# A nanobody against ribosomal protein eS17

How does a binder grip a surface where oily side chains lie among charged ones, and helices give way to loops whose backbone needs hydrogen-bond partners? That is the problem posed by this site on the small ribosomal subunit protein eS17 from Candidatus Bathyarchaeota.

The target sequence: MGKVKTEQIKHLGKELMTRFPDKFNTNFDENKRTVDEVTQGTTTRVRNKVAGYITRTKALAQANSEMDTDIEEDEIAE

The starting nanobody: EVQLVESGGGVVQPGGSLRLSCAASGSILSISLGYWYRQAAGIERELIATIYGKSGTDYVDSVKGRFTISRDNSENTMYLQMNSLRAEDTGLYYCAAFVLTSTSLPKYWGQGTLVTVSS

Co-folded model of the target and the binder:
């Protein structure tokens, strides 16, 4: 299996989120498992990259939605 | 370098059946994620069936129970079995797929095959 370009990673990630919107969340390990389940023949590297893209996208969307409807400031410890 | 070629369209009476094929030509390792779409005159292309993973399938409500998507990995071909056809099923049917090759994972579209359901 050769290297898959970043554009193909994003394209597949967007397609999976569109086709299976309720199968992905903000948990990387769960999303990685889902990518493996809904595709055939993908490599571990491709699954990790696609799951990473999906996870970041879902986390960003959730943060924006929470900002719009419920503003609750909790201090985040580093 | 890879092409998807649909076949099996034609004219059929209401209540009839057709089986569409979508063959991937070229050197591919697998059809990773596959689709059938249809487009009736004057309407946007509609996704009607998806095949994913080892055996997962999904359908829009208007075709559930009548259409079956399947895949033959040894032939690199997808199929759409269409039963109990209705006039509203008339349209141009396209396959599409994310296809795994040795170097890439591109999405391809077929050129379409026409299905006409008329009495």
């Amino acid at each position: 299996m050769g290297k898959v370009k970043t554009e193909q990673i994003k394209h597949l990630g967007k397609e999976l989120m569109t086709r299976f919107p309720d199968k992905f969340n903000t948990n990387f390990d769960e999303n990685k498992r889902t990518v493996d389940e809904v595709t055939q023949g993908t490599t571990t590297r491709v699954r990790n990259k696609v799951a990473g893209y999906i996870t970041r996208t879902k986390a960003l969307a959730q943060a924006n939605s929470e900002m719009d409807t419920d503003i609750e400031e909790d201090e985040i410890a580093e | 370098e890879v092409q998807l070629v649909e076949s099996g369209g034609g004219v059929v009476q209401p209540g009839g059946s057709l089986r569409l094929s979508c063959a991937a030509s070229g050197s591919i390792l697998s059809i990773s994620l596959g689709y059938w779409y249809r487009q009736a005159a004057g309407i946007e292309r509609e996704l009607i069936a998806t095949i994913y993973g080892k055996s997962g399938t999904d359908y829009v409500d208007s075709v559930k129970g009548r259409f079956t998507i399947s895949r033959d990995n040894s032939e690199n071909t997808m199929y759409l079995q269409m039963n109990s056809l209705r006039a509203e099923d008339t349209g141009l049917y396209y396959c599409a797929a994310f296809v795994l090759t040795s170097t890439s994972l591109p999405k391809y579209w077929g050129q379409g095959t026409l299905v006409t359901v008329s009495s």

All structures and binding effects here are predicted by computation, not measured. Residues are numbered sequentially along each chain, without an antibody numbering scheme. Each round makes a mutation in the parent, the best design so far.

1. Is the Ser102Arg variant predicted to be the better binder? No, it is predicted to be comparable, and the parent stays. In the binder's CDR3 loop, Ser102 only grazes the target's Gly2, and arginine does the same. A long, charged side chain presumably adds little when it finds no partner.

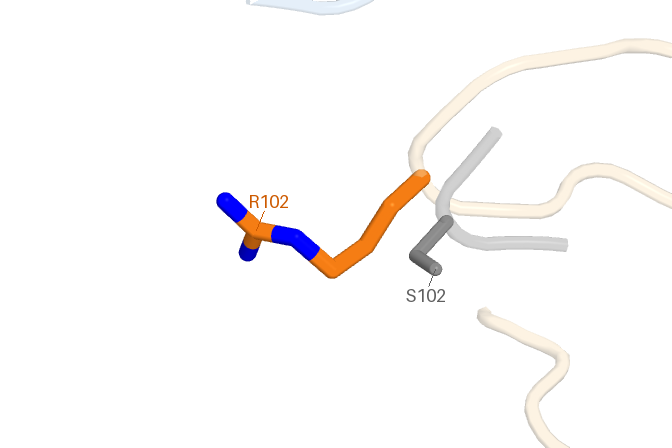
Ser102Arg, with the old side chain gray and the new one orange; target residues, blue in these close-ups, are too distant to be drawn here. Throughout, dashed lines are the polar contacts of just the one model drawn; the text counts only contacts that most of the models share.

2. Does Lys107Leu disrupt the modelled association with the target? Yes, predicted binding weakens, so lysine is kept. This CDR3 residue lies against the target's His11 and forms a salt bridge with its Glu15. Leucine cannot pair with a carboxylate, which may explain the loss, but the variant has no reliable bound structure in which to check.

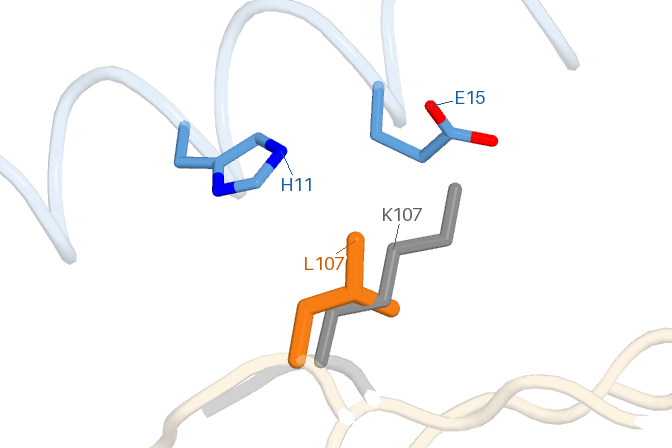
Lys107Leu, with the target's His11 and Glu15.

3. Is predicted binding lower or higher after Ser32Leu? Higher, and this variant becomes the parent. In CDR1, Ser32 hydrogen-bonds to the backbone of the target's Gln40 through both its own backbone and its hydroxyl. Leucine keeps the backbone bond and exchanges the other for packing against the target's Thr42.

   Elsewhere, binder Ser30 gains packing and a backbone hydrogen bond at target Gly41, and the backbone of binder Lys54 bonds to Gln40. Binder Leu47 leaves target Arg19, and the Lys107 salt bridge is lost. A closer fit along this target loop seems to outweigh those costs.

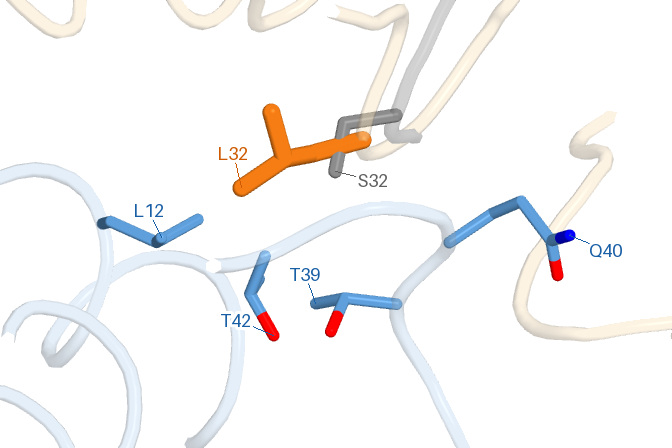
Ser32Leu, with the target's Leu12, Thr39, Gln40 and Thr42.

4. Is the Leu105Tyr variant expected to hold onto the target as well as the parent? No, it is predicted to hold on far less well, and is dropped. In CDR3, Leu105 nestles against the target's Val4, Gln8 and Leu12, while its backbone hydrogen-bonds to Gln8. The tyrosine variant cannot be placed with confidence. Its broad ring and polar tip probably suit this patch less well than a compact, branched hydrocarbon does.

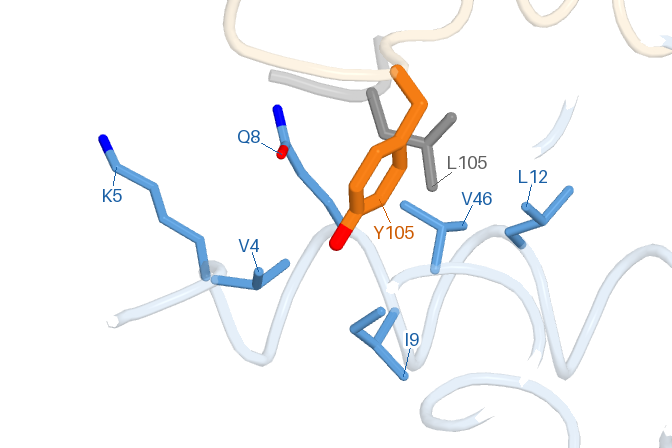
Leu105Tyr, with target residues including Val4, Gln8, Ile9 and Leu12.

5. Does Ser104Gly make a better predicted binder? No, the two come out about level, and serine stays. With or without its side chain, this CDR3 residue only brushes the target's Val4 and Gln8, so the hydroxyl appears to contribute little.

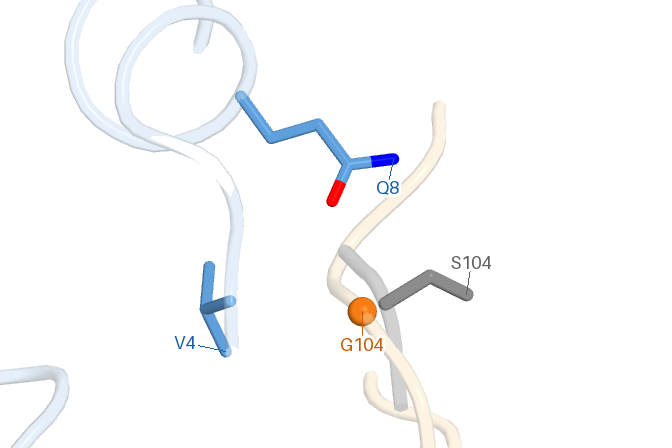
Ser104Gly, with the target's Val4 and Gln8.

6. Is Leu105Ser predicted to disrupt association? Yes, severely, and the parent is retained. Leucine covers the target's Val4, Gln8 and Leu12, whereas the serine variant settles into no trustworthy arrangement. Serine's backbone could in principle still bond to Gln8, so the likelier cause is lost nonpolar packing. Since tyrosine also fares badly, both size and chemistry seem to matter.

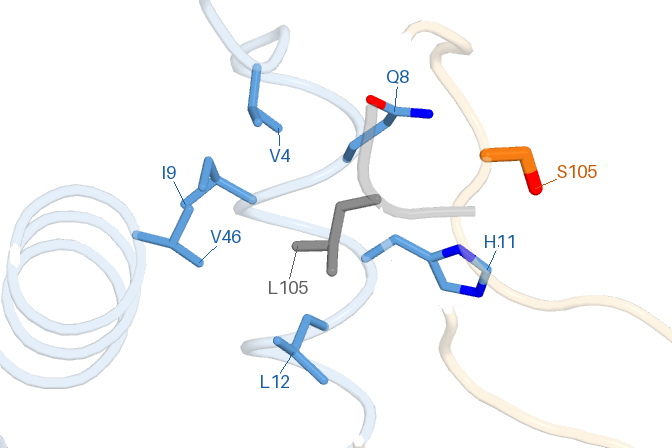
Leu105Ser laid onto the parent's pose, with target residues including Val4, Gln8, Ile9 and Leu12.

7. Does computed binding fall or rise after Ser30Phe? It falls a long way, so serine remains. In CDR1, Ser30 rests on the target's Gly41 and hydrogen-bonds to its backbone. Phenylalanine touches both Gln40 and Gly41 but cannot make that bond. Binder Leu32 also loses its backbone bond to Gln40, and binder Arg71 its packing there. The ring plausibly pries apart a close polar fit.

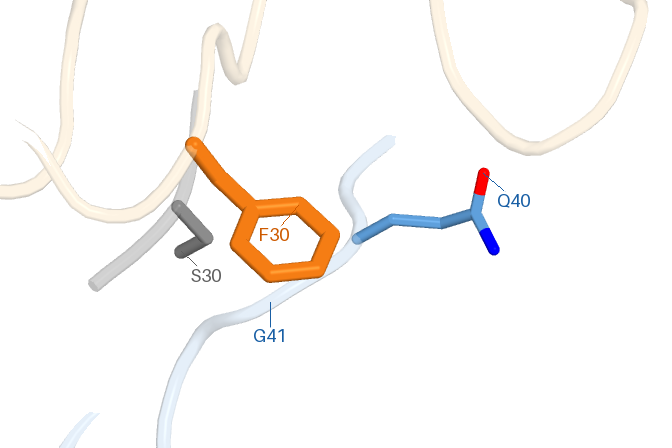
Ser30Phe, with the target's Gln40 and Gly41.

8. Does the Val99Ile variant still hold on as well in the prediction? Yes, and even better, making it the new parent. Neither valine nor isoleucine at this CDR3 position keeps a lasting contact with the target. Elsewhere, binder Leu32 gains packing against target Thr39, while binder Leu105 loses its packing against target Gln8. The extra carbon may adjust how the loops sit, but the contacts do not clearly explain the gain.

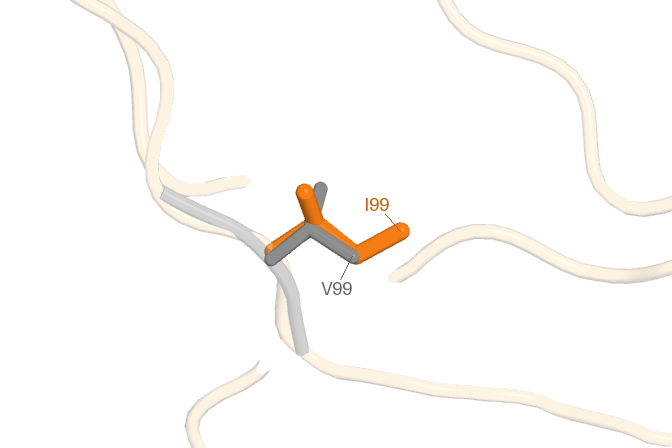
Val99Ile, with no target residue near enough to be drawn.

9. On this parent, is Ser102Arg predicted to be the better binder? No, it is again comparable and is not carried forward. Binder Ser102 now shares a backbone hydrogen bond with the target's Gly2, while arginine makes no persistent contact. That bond appears to be worth little, perhaps because chain ends tend to be mobile.

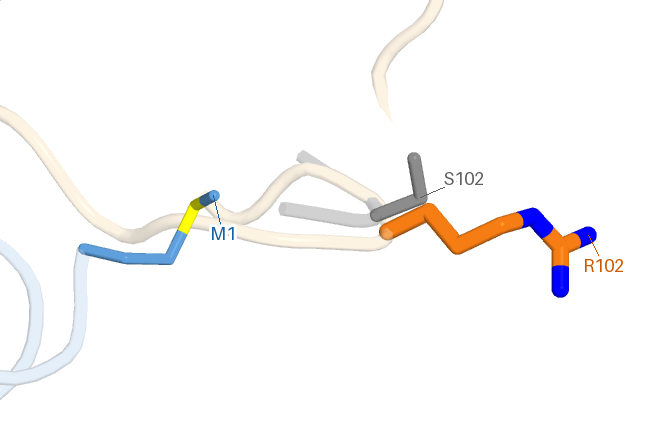
Ser102Arg, with the target's Met1.

10. Does Tyr52Phe disturb the predicted association? No, it is essentially unaffected, and tyrosine stays. Either ring at this CDR2 position lies against the target's Phe20 and Val38. Those nonpolar partners seem to use the aromatic surface and have little need of the hydroxyl.

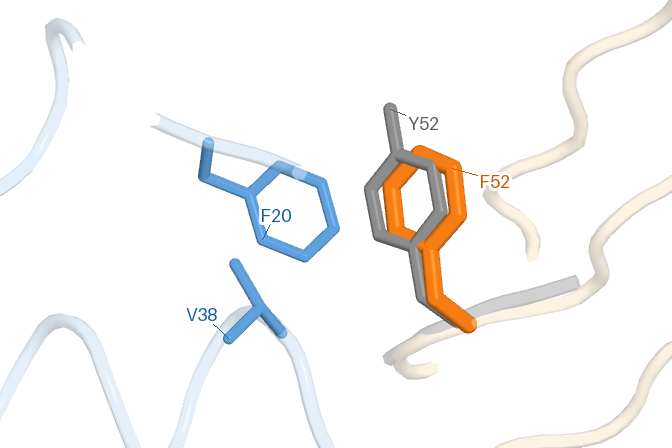
Tyr52Phe, with the target's Phe20 and Val38.

11. Is modelled binding lower or higher after Pro106Gly? Higher, and the mutation joins the parent. In CDR3, proline only skims the target's Gln8, and glycine has no stable contact at all. The gains lie elsewhere: binder Leu33 meets target Phe20, binder Leu47 returns to target Arg19, and binder Leu105 packs against Gln8 again. Proline restricts the backbone and glycine frees it, which may let the nanobody seat itself more closely.

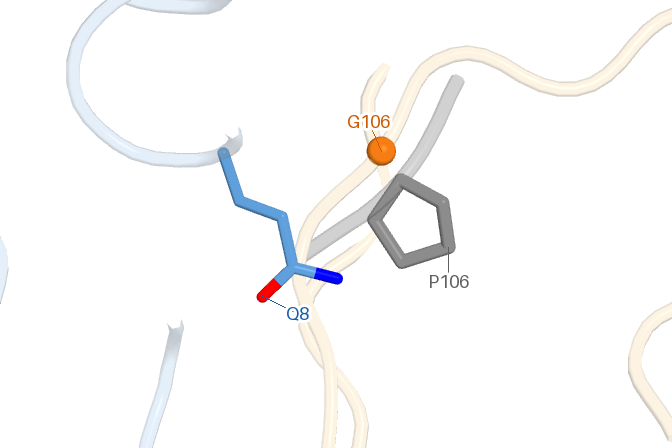
Pro106Gly, with the target's Gln8.

12. Does the Leu105Lys variant keep the parent's predicted grip? No, it is computed to hold on much less well, and is set aside. Binder Leu105 now contacts the target's Ile9 as well as Val4, Gln8 and Leu12. No dependable complex emerges with lysine. Its chain is partly hydrocarbon, but burying its charged tip in this largely oily patch would probably be costly.

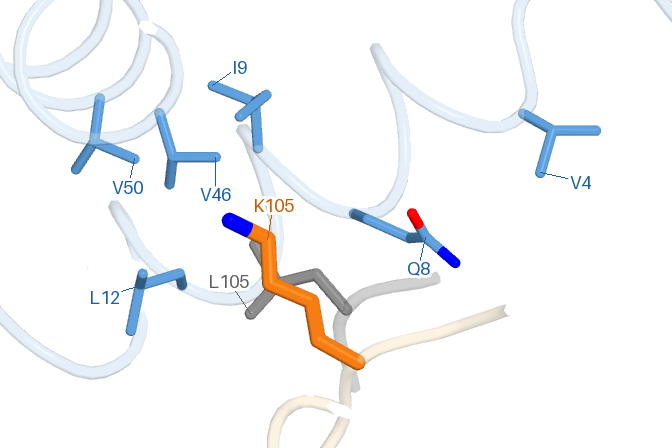
Leu105Lys, with target residues including Val4, Gln8, Ile9 and Leu12.

13. Should we expect Lys54Arg to be the better binder? No, the prediction is about the same, and lysine stays. Both residues at this CDR2 position make only glancing contact with the target's Glu37 and Gln40. Neither forms a salt bridge, so a nearby opposite charge is no guarantee of pairing.

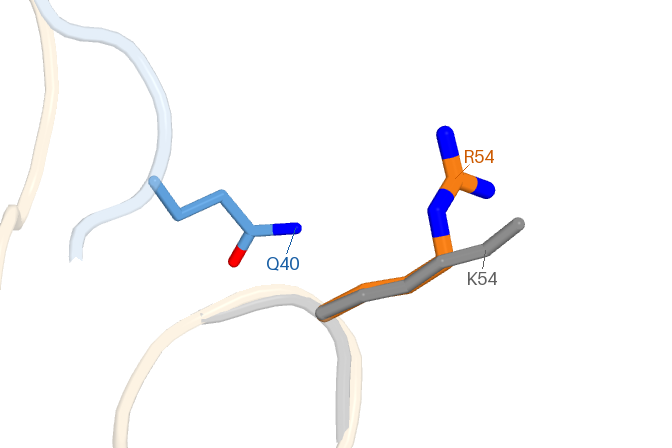
Lys54Arg, with the target's Gln40.

14. Does Leu29Glu disrupt the computed association? No, it is largely unchanged, and the parent stands. In CDR1, Leu29 leans on the target's Met1, while glutamate finds no steady partner. As with target Gly2, contact at the very start of the chain seems dispensable.

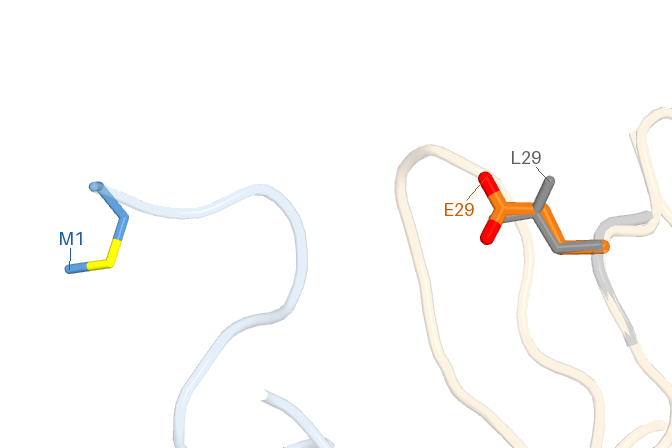
Leu29Glu, with the target's Met1.

15. Is predicted binding lower or higher after Leu105His? Much lower, so leucine is kept. Histidine still lies against the target's Gln8, Ile9 and Leu12, but misses Val4. The bond from the binder's backbone to Gln8 gives way to one from the histidine side chain to Gln8's backbone. Farther off, binder Ser30 gains a hydrogen bond to the backbone of target Gln40, and binder Asn73 loses its bond to that residue. Although much contact survives, a flat, polar ring is apparently a poor substitute for leucine.

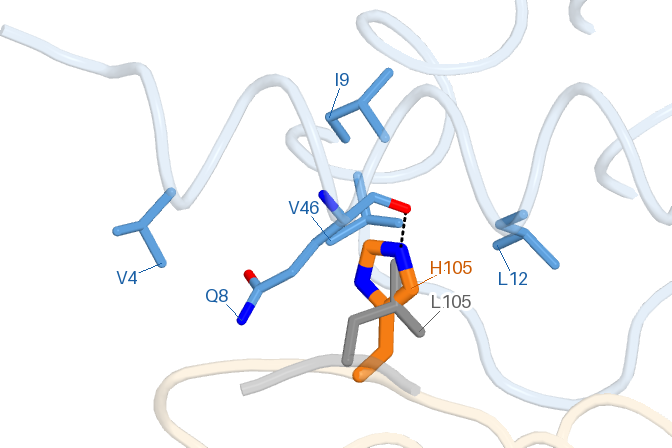
Leu105His, with the target's Val4, Gln8, Ile9, Leu12 and Val46.

16. Is the Gly53Glu variant predicted to hold on as well as before? No, far less well, and glycine remains. In CDR2, Gly53 bonds backbone to backbone with the target's Val38. The glutamate variant yields no convincing bound arrangement. Such a close approach may leave no room for a side chain, and the target's Glu37 could also repel the new charge.

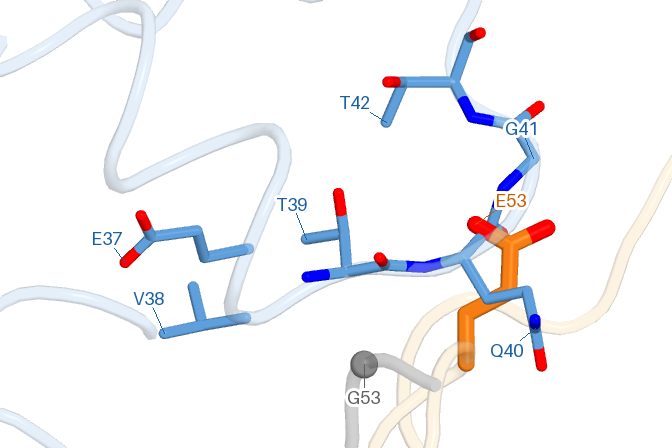
Gly53Glu laid onto the parent's pose, with the target's Glu37 through Thr42.

The best design in the series is Ser32Leu/Val99Ile/Pro106Gly, predicted to bind far better than the start, with a confidently modelled interface.

Its sequence: EVQLVESGGGVVQPGGSLRLSCAASGSILSILLGYWYRQAAGIERELIATIYGKSGTDYVDSVKGRFTISRDNSENTMYLQMNSLRAEDTGLYYCAAFILTSTSLGKYWGQGTLVTVSS

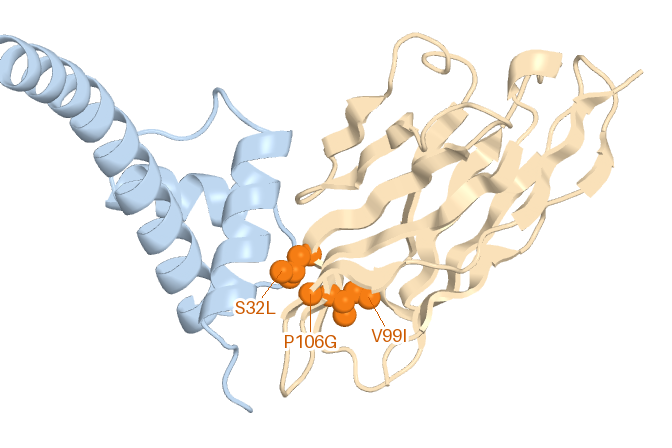
The whole final complex, with the target pale blue, the binder pale orange and the side chains that differ from the start as orange spheres.

What, then, does this target want? Against its helices, the predictions favor well-fitted nonpolar side chains: above all leucine at binder position 105, on target Val4, Gln8, Ile9 and Leu12, and either tyrosine or phenylalanine at 52, on target Phe20 and Val38. They prefer lysine to leucine at 107, beside target Glu15. Binder Leu33, Tyr35 and Phe98 also line this surface, though no round tests them.

Along the target's stretch from Val38 to Thr42, the predictions favor a close fit to the backbone, with binder Ser30 and Gly53 supplying hydrogen bonds and Leu32 adding packing. Within CDR3 they prefer Ile99 and Gly106, which seem to act indirectly. The mutations tried at binder positions 29, 54, 102 and 104 make little difference. The changes to avoid, by these predictions, are a bulky ring at 30, glutamate at 53, loss of the charge at 107, and a small polar, charged or aromatic replacement for Leu105.